Mutating a minibinder against a Paracoccaceae DUF1737 protein

The binder covered an exposed β-strand edge on the target, the sheet face beside it and the neighboring loops. The target was a DUF1737 domain-containing protein from Paracoccaceae, and the binder was a 94-residue miniprotein. All structures and binding effects here were computed, not measured, so even the plausible ones remain predictions.

Target sequence: MSKIYRFLSEDDTSVFCHKVSDALAKGWELYGSPTQTFDPVKGIMRCGQSVTKDVDAPYTPDMKLGAQ

Starting binder: NSPAELDARNTRAFFGYMPIVHQFIIRQLGMPNVDVELDVAVDGDTRILTITLTNGDREVVITVTVPAGITLDELKRVVADALRRNRDEIEKLQ

Folding the sequences together gives this model.
């Protein structure tokens, strides 16, 4: 068992909600509360959500963590 | 503190750094069309941080391996150095 983590980030739109829901459907778990931050380079508000998952395979450099 | 409690504390701290590191990378790059994605694998006493930078179909993937107990300031320096080492590839994303 290996623990993997991803920080989901998206514009403050319904796309963020879909991104989080898709991760939950793939077996990810929410880690902490969502965030809202101002992205000063894009000039927009961004939402963030940390997620974690336990996987059976040991991590390798070629493994796509987002595809898990 | 027991070894298990220290490992849990280090893991919680490292995951807590990720939103901060995400914003730090955005500011370091200054590239409005580039999205930043962070992924972490926990591997014993190390953390494997994968930074994926994208613009449309173009992508740069940077991987750094750091100790579990790294401080935020140390992590920022490691990430900044990794971005610098990959500057030529990153500039192609614009």
């Amino acid at each position: 068992m290996s623990k993997i983590y991803r920080f989901l980030s998206e514009d403050d739109t319904s796309v963020f909600c879909h991104k989080v829901s898709d991760a939950l459907a793939k077996g990810w778990e929410l880690y902490g509360s969502p965030t809202q931050t101002f992205d000063p380079v894009k000039g927009i508000m961004r939402c963030g959500q940390s997620v974690t998952k336990d996987v059976d395979a040991p991590y390798t450099p070629d493994m796509k963590l987002g595809a898990q | 503190n027991s070894p298990a409690e220290l490992d849990a504390r280090n893991t919680r701290a490292f995951f807590g750094y990720m939103p901060i590191v995400h914003q730090f990378i955005i500011r370091q790059l200054g590239m409005p069309n580039v999205d930043v994605e962070l992924d972490v694998a926990v591997d014993g006493d190390t953390r494997i941080l994968t930074i994926t930078l994208t613009n449309g179909d173009r992508e740069v993937v940077i991987t750094v391996t750091v100790p579990a107990g790294i401080t935020l300031d140390e992590l920022k320096r490691v990430v900044a150095d990794a971005l610098r080492r990959n500057r030529d590839e990153i500039e192609k994303l614009q």

In the starting model, binder L38, V40 and V42 paired through their backbones with target F7, Y5 and K3. The binder's first helix lay across the sheet face, with F15, M18, P19 and H22 against an aromatic patch formed by target Y5, F7 and Y31. Binder D35 made a salt bridge with target K42, as did binder E37 and D39 with target R6.

All mutations were in the binder. Each design was built from and compared with the best one so far, called the reference, which at first was the starting binder.

1. D7->N/A41->F/D88->R came out ahead in the prediction. Binder A41, on the pairing strand, had reached only target Y59. Phenylalanine extended into a largely hydrophobic pocket lined by target S2, I4, P58, Y59, M63 and L65. Helix positions 7 and 88 had no lasting target contact before or after, so burial of the ring was the likeliest source of the gain, although it was not tested alone. This design became the reference, with all three mutations carried forward.

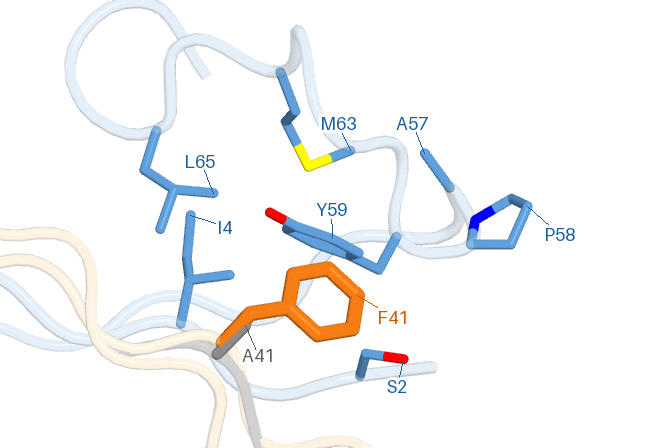
A41->F is shown among target S2, I4, P58, Y59, M63 and L65, with the old side chain gray, the new one orange and target residues blue. Throughout, dashed lines are the polar contacts of just the one model drawn; the text counts only contacts that most of the models share.

2. M18->L/F41->A underperformed badly in silico. The complex could not be modelled reliably, so there were no new contacts to read. Alanine gave up the ring in the pocket, while leucine put a shorter, branched side chain where binder M18 had rested on target Y5. Since the starting binder had docked with A41, the change at 18 may have added to the damage.

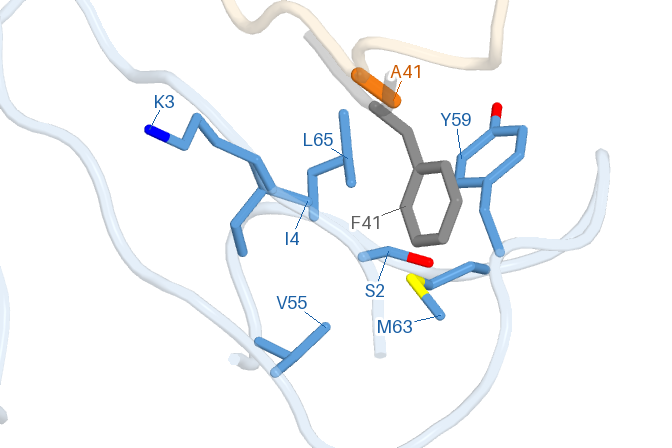
F41->A is shown near target I4, Y59, M63 and L65.

3. F15->Y/M18->E/H22->M was computed to be strongly unfavorable, and no dependable binding mode emerged. All three positions were on the helix face that met the sheet: binder F15 had lain against target K3, Y5, Y31 and T52, M18 against Y5, and H22 against F7. Burying a glutamate beside an aromatic ring would be costly, but the effects of the three mutations could not be separated.

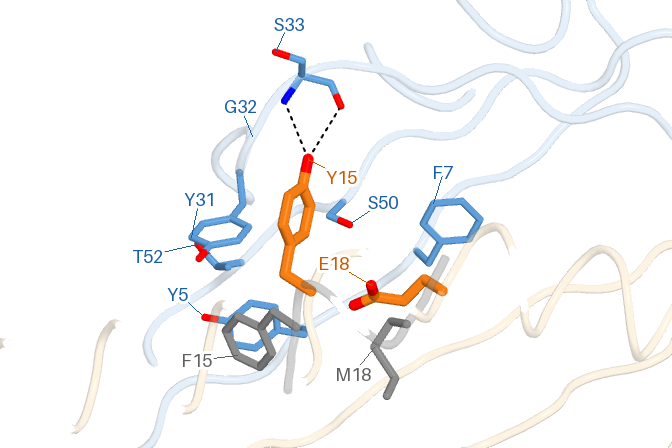
F15->Y and M18->E are shown with target Y5, F7, Y31 and T52.

4. R12->L/F41->W came out behind in the prediction. In the binder helix, leucine settled against target Y31, which arginine had only grazed. Tryptophan kept the pocket contacts of phenylalanine and added target V55 and A57. These gains did not explain the setback. The larger ring may have fitted with some strain, or losing the arginine may have mattered.

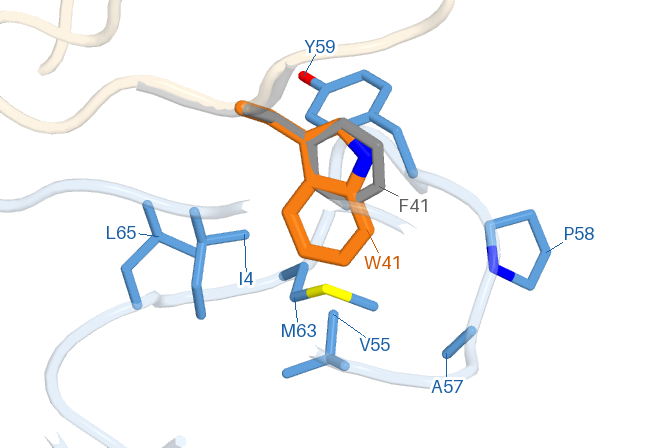
F41->W is shown with target I4, V55, A57, P58, Y59, M63 and L65.

5. H22->L/I26->M/R27->I was predicted to destabilize the complex severely, leaving its geometry uncertain. In the reference, this end of the binder helix had run from the sheet to a target loop, with H22 on target F7, I26 on target D39 and V41, and R27 on target P40. All the replacements were hydrophobic, which suggested that a nonpolar surface was not enough without the matching shape. No single mutation could be blamed.

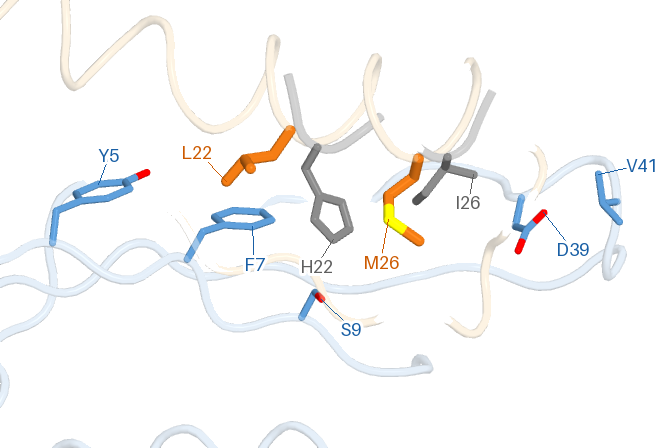
H22->L and I26->M are shown near target F7, S9, D39 and V41.

6. R27->L/T46->E outperformed the reference in silico. Leucine lay against target P40, as arginine had, and position 46, on the binder's second strand, stayed clear of the target. Nearby, binder Q23 gained packing against target T37, and binder P32 against target K42. Leucine suits both a helix and the nonpolar ring of a proline, so it may have seated this end more snugly, though an indirect contribution from E46 remained possible. Both mutations were kept in the new reference.

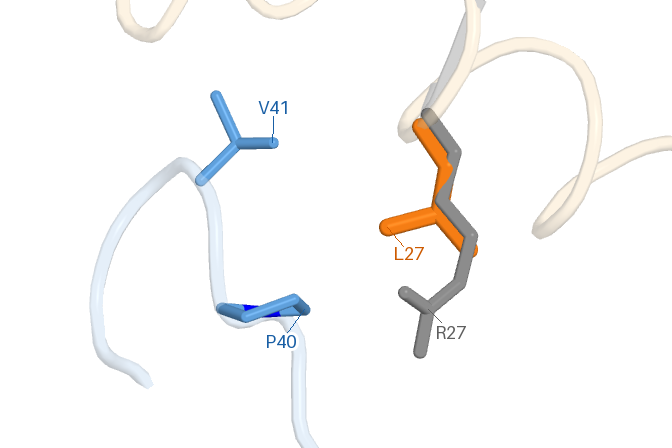
R27->L is shown beside target P40 and V41.

7. M18->R/L38->F/V40->I came out far behind in the prediction, without a trustworthy docked structure. Binder L38 and V40 had hydrogen-bonded through their backbones to target F7 and Y5, and both V40 and M18 had leaned on the Y5 ring. Adding bulk and a positive charge could have crowded this junction of helix and strand. As in designs 2 and 3, M18 had been replaced along with other interface residues, so its importance was suggested but unproven.

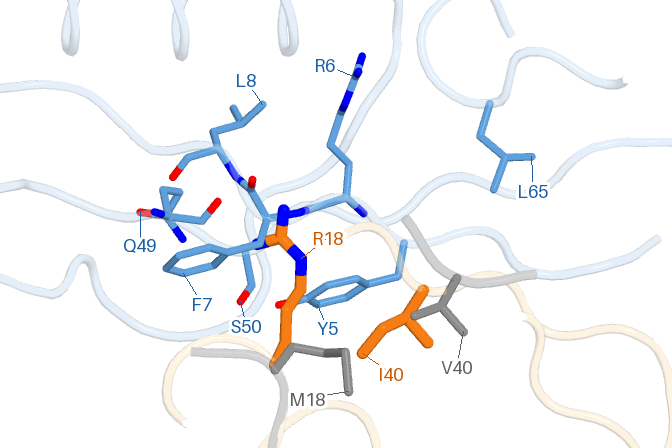
M18->R and V40->I are overlaid on the reference pose, near target Y5, R6 and F7.

8. R12->M/F15->Y/F41->V was computed to be highly unfavorable. Methionine only brushed target Y31, much like arginine. Tyrosine at 15 kept target Y5, Y31 and T52 but lost K3, and valine at 41 left the pocket almost empty, just grazing target I4. Binder V42 also lost its backbone pairing and packing with target K3, and binder P32 its hydrogen bond to target K42. Valine generally favors strands, but here it seemed too short to anchor the end of one.

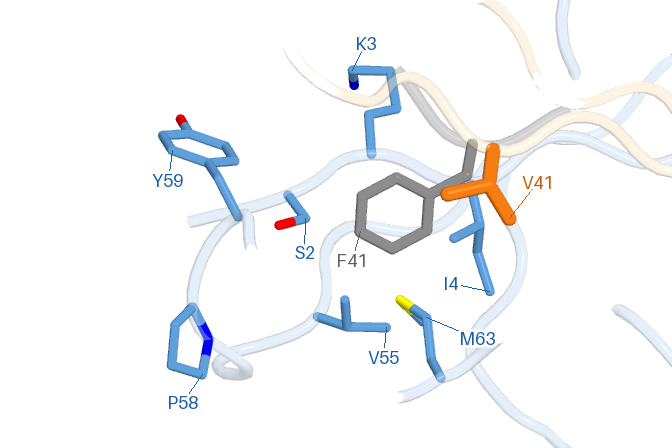
F41->V is shown with target K3, I4, P58, Y59 and M63.

9. F15->N/F41->Y/V42->I underperformed by a wide margin in silico and gave no credible placement on the target. Asparagine replaced the helix ring that had covered target Y5 and Y31 with a small polar group. Tyrosine added a hydroxyl at the pocket position, and isoleucine enlarged the binder residue that had paired with target K3. Losing F15 was a plausible cause, but either strand mutation could have contributed.

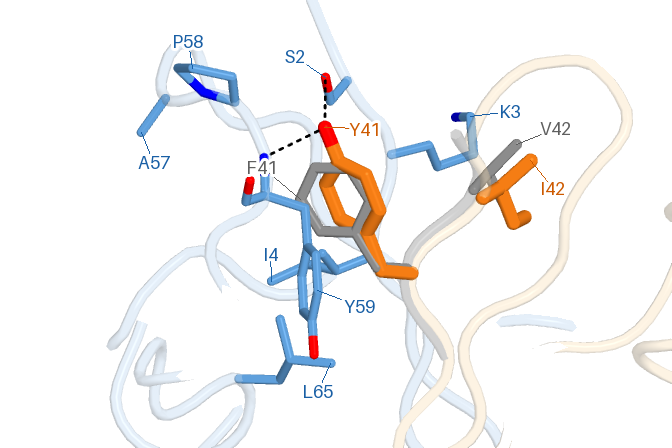
F41->Y and V42->I are shown near target S2, K3, I4, Y59 and L65.

10. P67->D/R84->E left predicted binding essentially unchanged. Neither position, on the binder's third strand and second helix respectively, held a persistent target contact before or after. The backbone hydrogen bond from binder P32 to target K42 disappeared at no evident cost, so its loss in other designs was a weak explanation for their outcomes. The mutations were not carried forward.

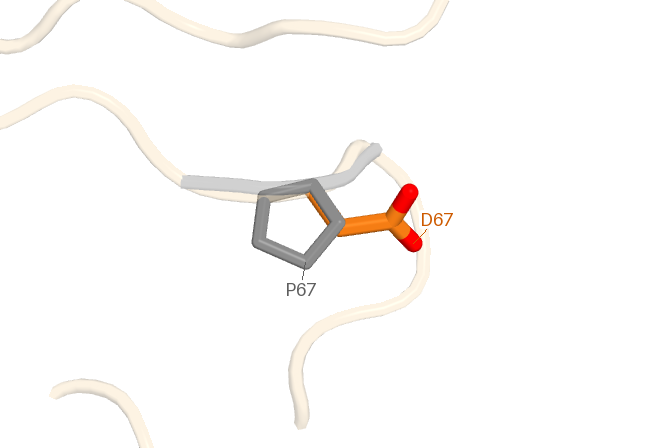
P67->D is shown, with no target residue near enough to be drawn.

11. L27->V/D35->H/F41->W was predicted to destabilize the complex. The shorter valine only skimmed target P40 and V41. Histidine gave up the salt bridge from binder D35 to target K42 for faint contacts with target S9, K19 and R46, and the hydrogen bond from binder P32 went too. Tryptophan again extended to target V55 and A57. Weaker packing and the lost charge pair offered reasonable explanations, although tryptophan had now featured in two setbacks.

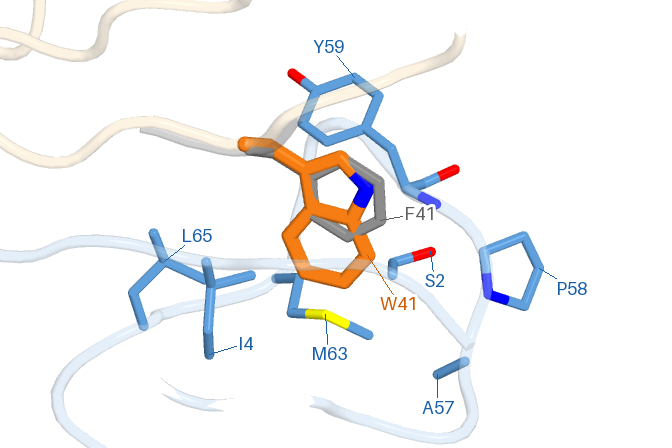
F41->W is shown with target S2, I4, A57, P58, Y59, M63 and L65.

12. Q23->N/E59->D came out about level in the prediction. Binder Q23 had rested on target T37 and hydrogen-bonded to the backbone of target F38, whereas the shorter asparagine made only glancing contact with them. On the binder's third strand, aspartate lost the marginal contact of E59 with target K64. These interactions apparently contributed little, and the reference stayed as it was.

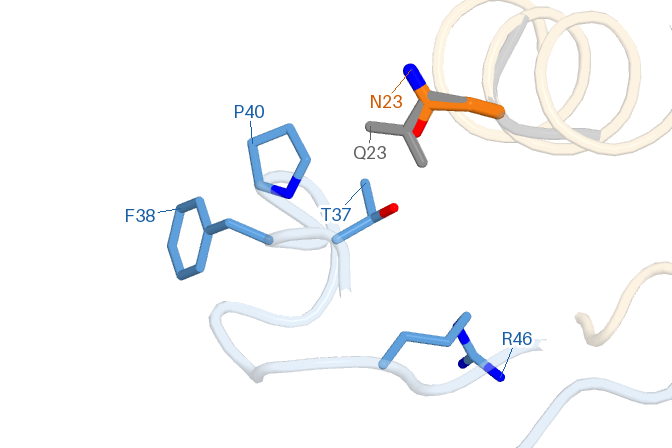
Q23->N is shown near target T37, F38, P40 and R46.

13. L38->E/V40->I underperformed in silico. The backbone bonds to target F7 and Y5 survived, and isoleucine still lay against Y5. Binder H22 gained a hydrogen bond to target S9, while binder P32 lost its bond to target K42. The contacts offered no clear cause. Glutamate may have been poorly accommodated in a nonpolar spot between the binder's strand and helix, or isoleucine may have been too bulky.

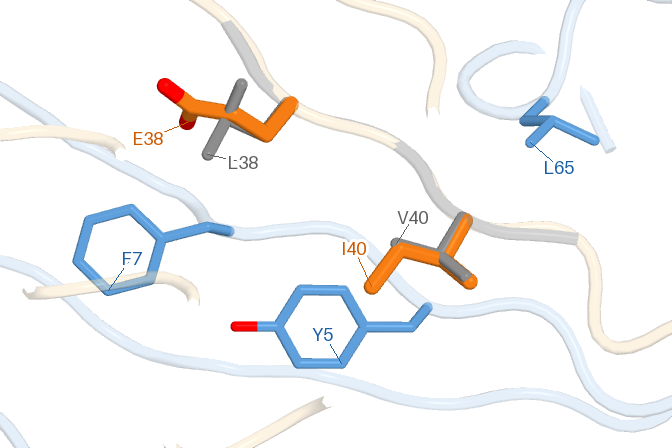
L38->E and V40->I are shown with target Y5, F7 and L65.

14. P19->S/M31->L/F41->M was predicted to destabilize the complex greatly. Serine still met target F7, and leucine in the binder loop touched target V41 as lightly as methionine had. The conspicuous change was at 41, where methionine kept only target I4 out of the whole pocket. Binder P32 also lost both its packing and its hydrogen bond with target K42. A flexible hydrophobic chain appeared to be a poor substitute for a flat ring.

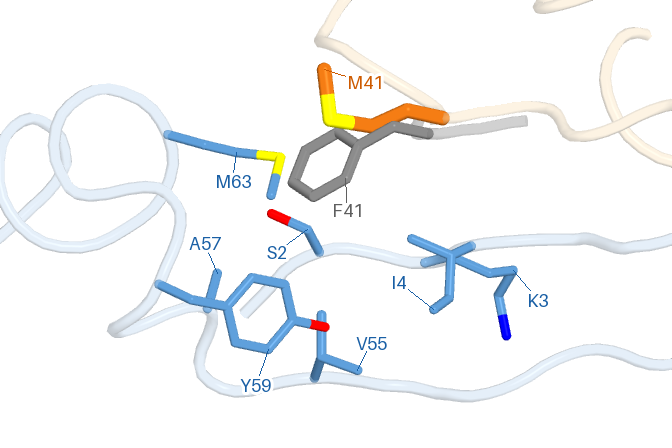
F41->M is shown with target I4, V55, Y59 and M63.

15. N10->H/D43->K/R88->D was computed to be roughly neutral and was not kept. Binder helix positions 10 and 88 remained away from the interface, and lysine at 43 grazed target Y59 just as aspartate had. Restoring D88 without an apparent penalty supported the idea that the gain in design 1 had come mainly from F41.

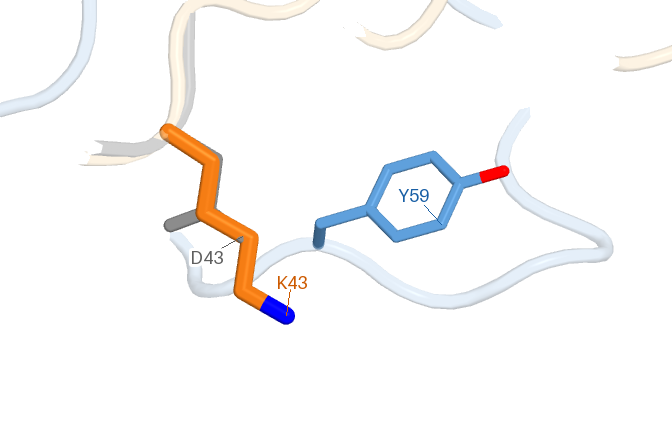
D43->K is shown beside target Y59.

16. F15->A/F41->Y fell well behind in the prediction. Tyrosine retained the pocket contacts and added hydrogen bonds to target S2 and the backbone of target A57 and Y59. Alanine made a backbone hydrogen bond to target Y5 and still touched Y5 and Y31, but lost target K3 and T52. The bond from binder P32 to target K42 was also absent. Removing the F15 ring seemed the likelier cause, although tyrosine's new bonds may not have repaid the cost of taking its hydroxyl out of water.

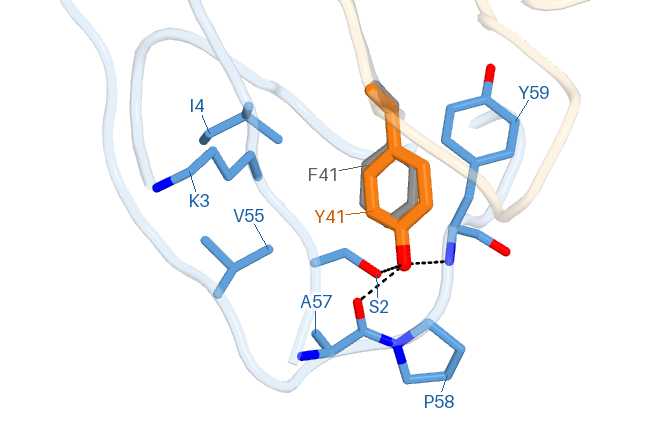
F41->Y is shown with target S2, I4, A57, P58 and Y59.

17. P19->M/Q23->N was computed to be unfavorable. Methionine kept target F7 and reached target T35, while asparagine retained only a faint touch on target T37. Binder H22 gained a hydrogen bond to target S9, and binder P32 lost its bond to target K42. Because N23 had been tolerated in design 12, suspicion fell on M19. The contacts did not show why, but a long side chain may have disturbed how the helix sat on the sheet.

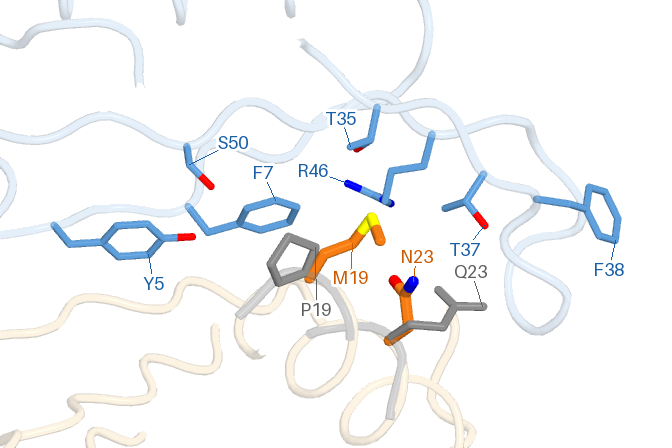
P19->M and Q23->N are shown with target F7, T35, T37 and F38.

The best binder overall was design 6, carrying D7->N/R27->L/A41->F/T46->E/D88->R. It came out far ahead of the starting binder in the prediction, and its interface was modelled with confidence.

Final binder: NSPAELNARNTRAFFGYMPIVHQFIILQLGMPNVDVELDVFVDGDERILTITLTNGDREVVITVTVPAGITLDELKRVVADALRRNRREIEKLQ

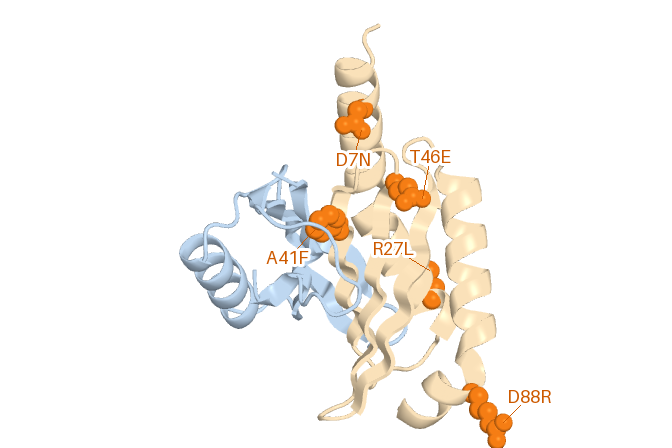
The whole final complex is shown with the target pale blue, the binder pale orange and the side chains that differ from the start as orange spheres.

For this target, the predictions favored a binder strand that paired with target K3, Y5 and F7 through L38, V40 and V42, and placed phenylalanine at 41 in the pocket around target I4, Y59, M63 and L65. Designs with alanine, valine or methionine there fared much worse, and those with tryptophan or tyrosine also lost despite extra contacts, always alongside other mutations.

On the binder helix, they favored F15 and M18 over the target's aromatic patch, a compact P19 together with H22 against target F7, and I26 and L27 on the loop around target P40. Acidic residues at binder 35, 37 and 39 complemented target K42 and R6, though only D35 was varied. Binder position 23 tolerated a shorter amide, and several peripheral charge changes made little difference. The modelled results argued against leaving the pocket unfilled, replacing F15, or adding charge or bulk at binder 18, 38 and 40.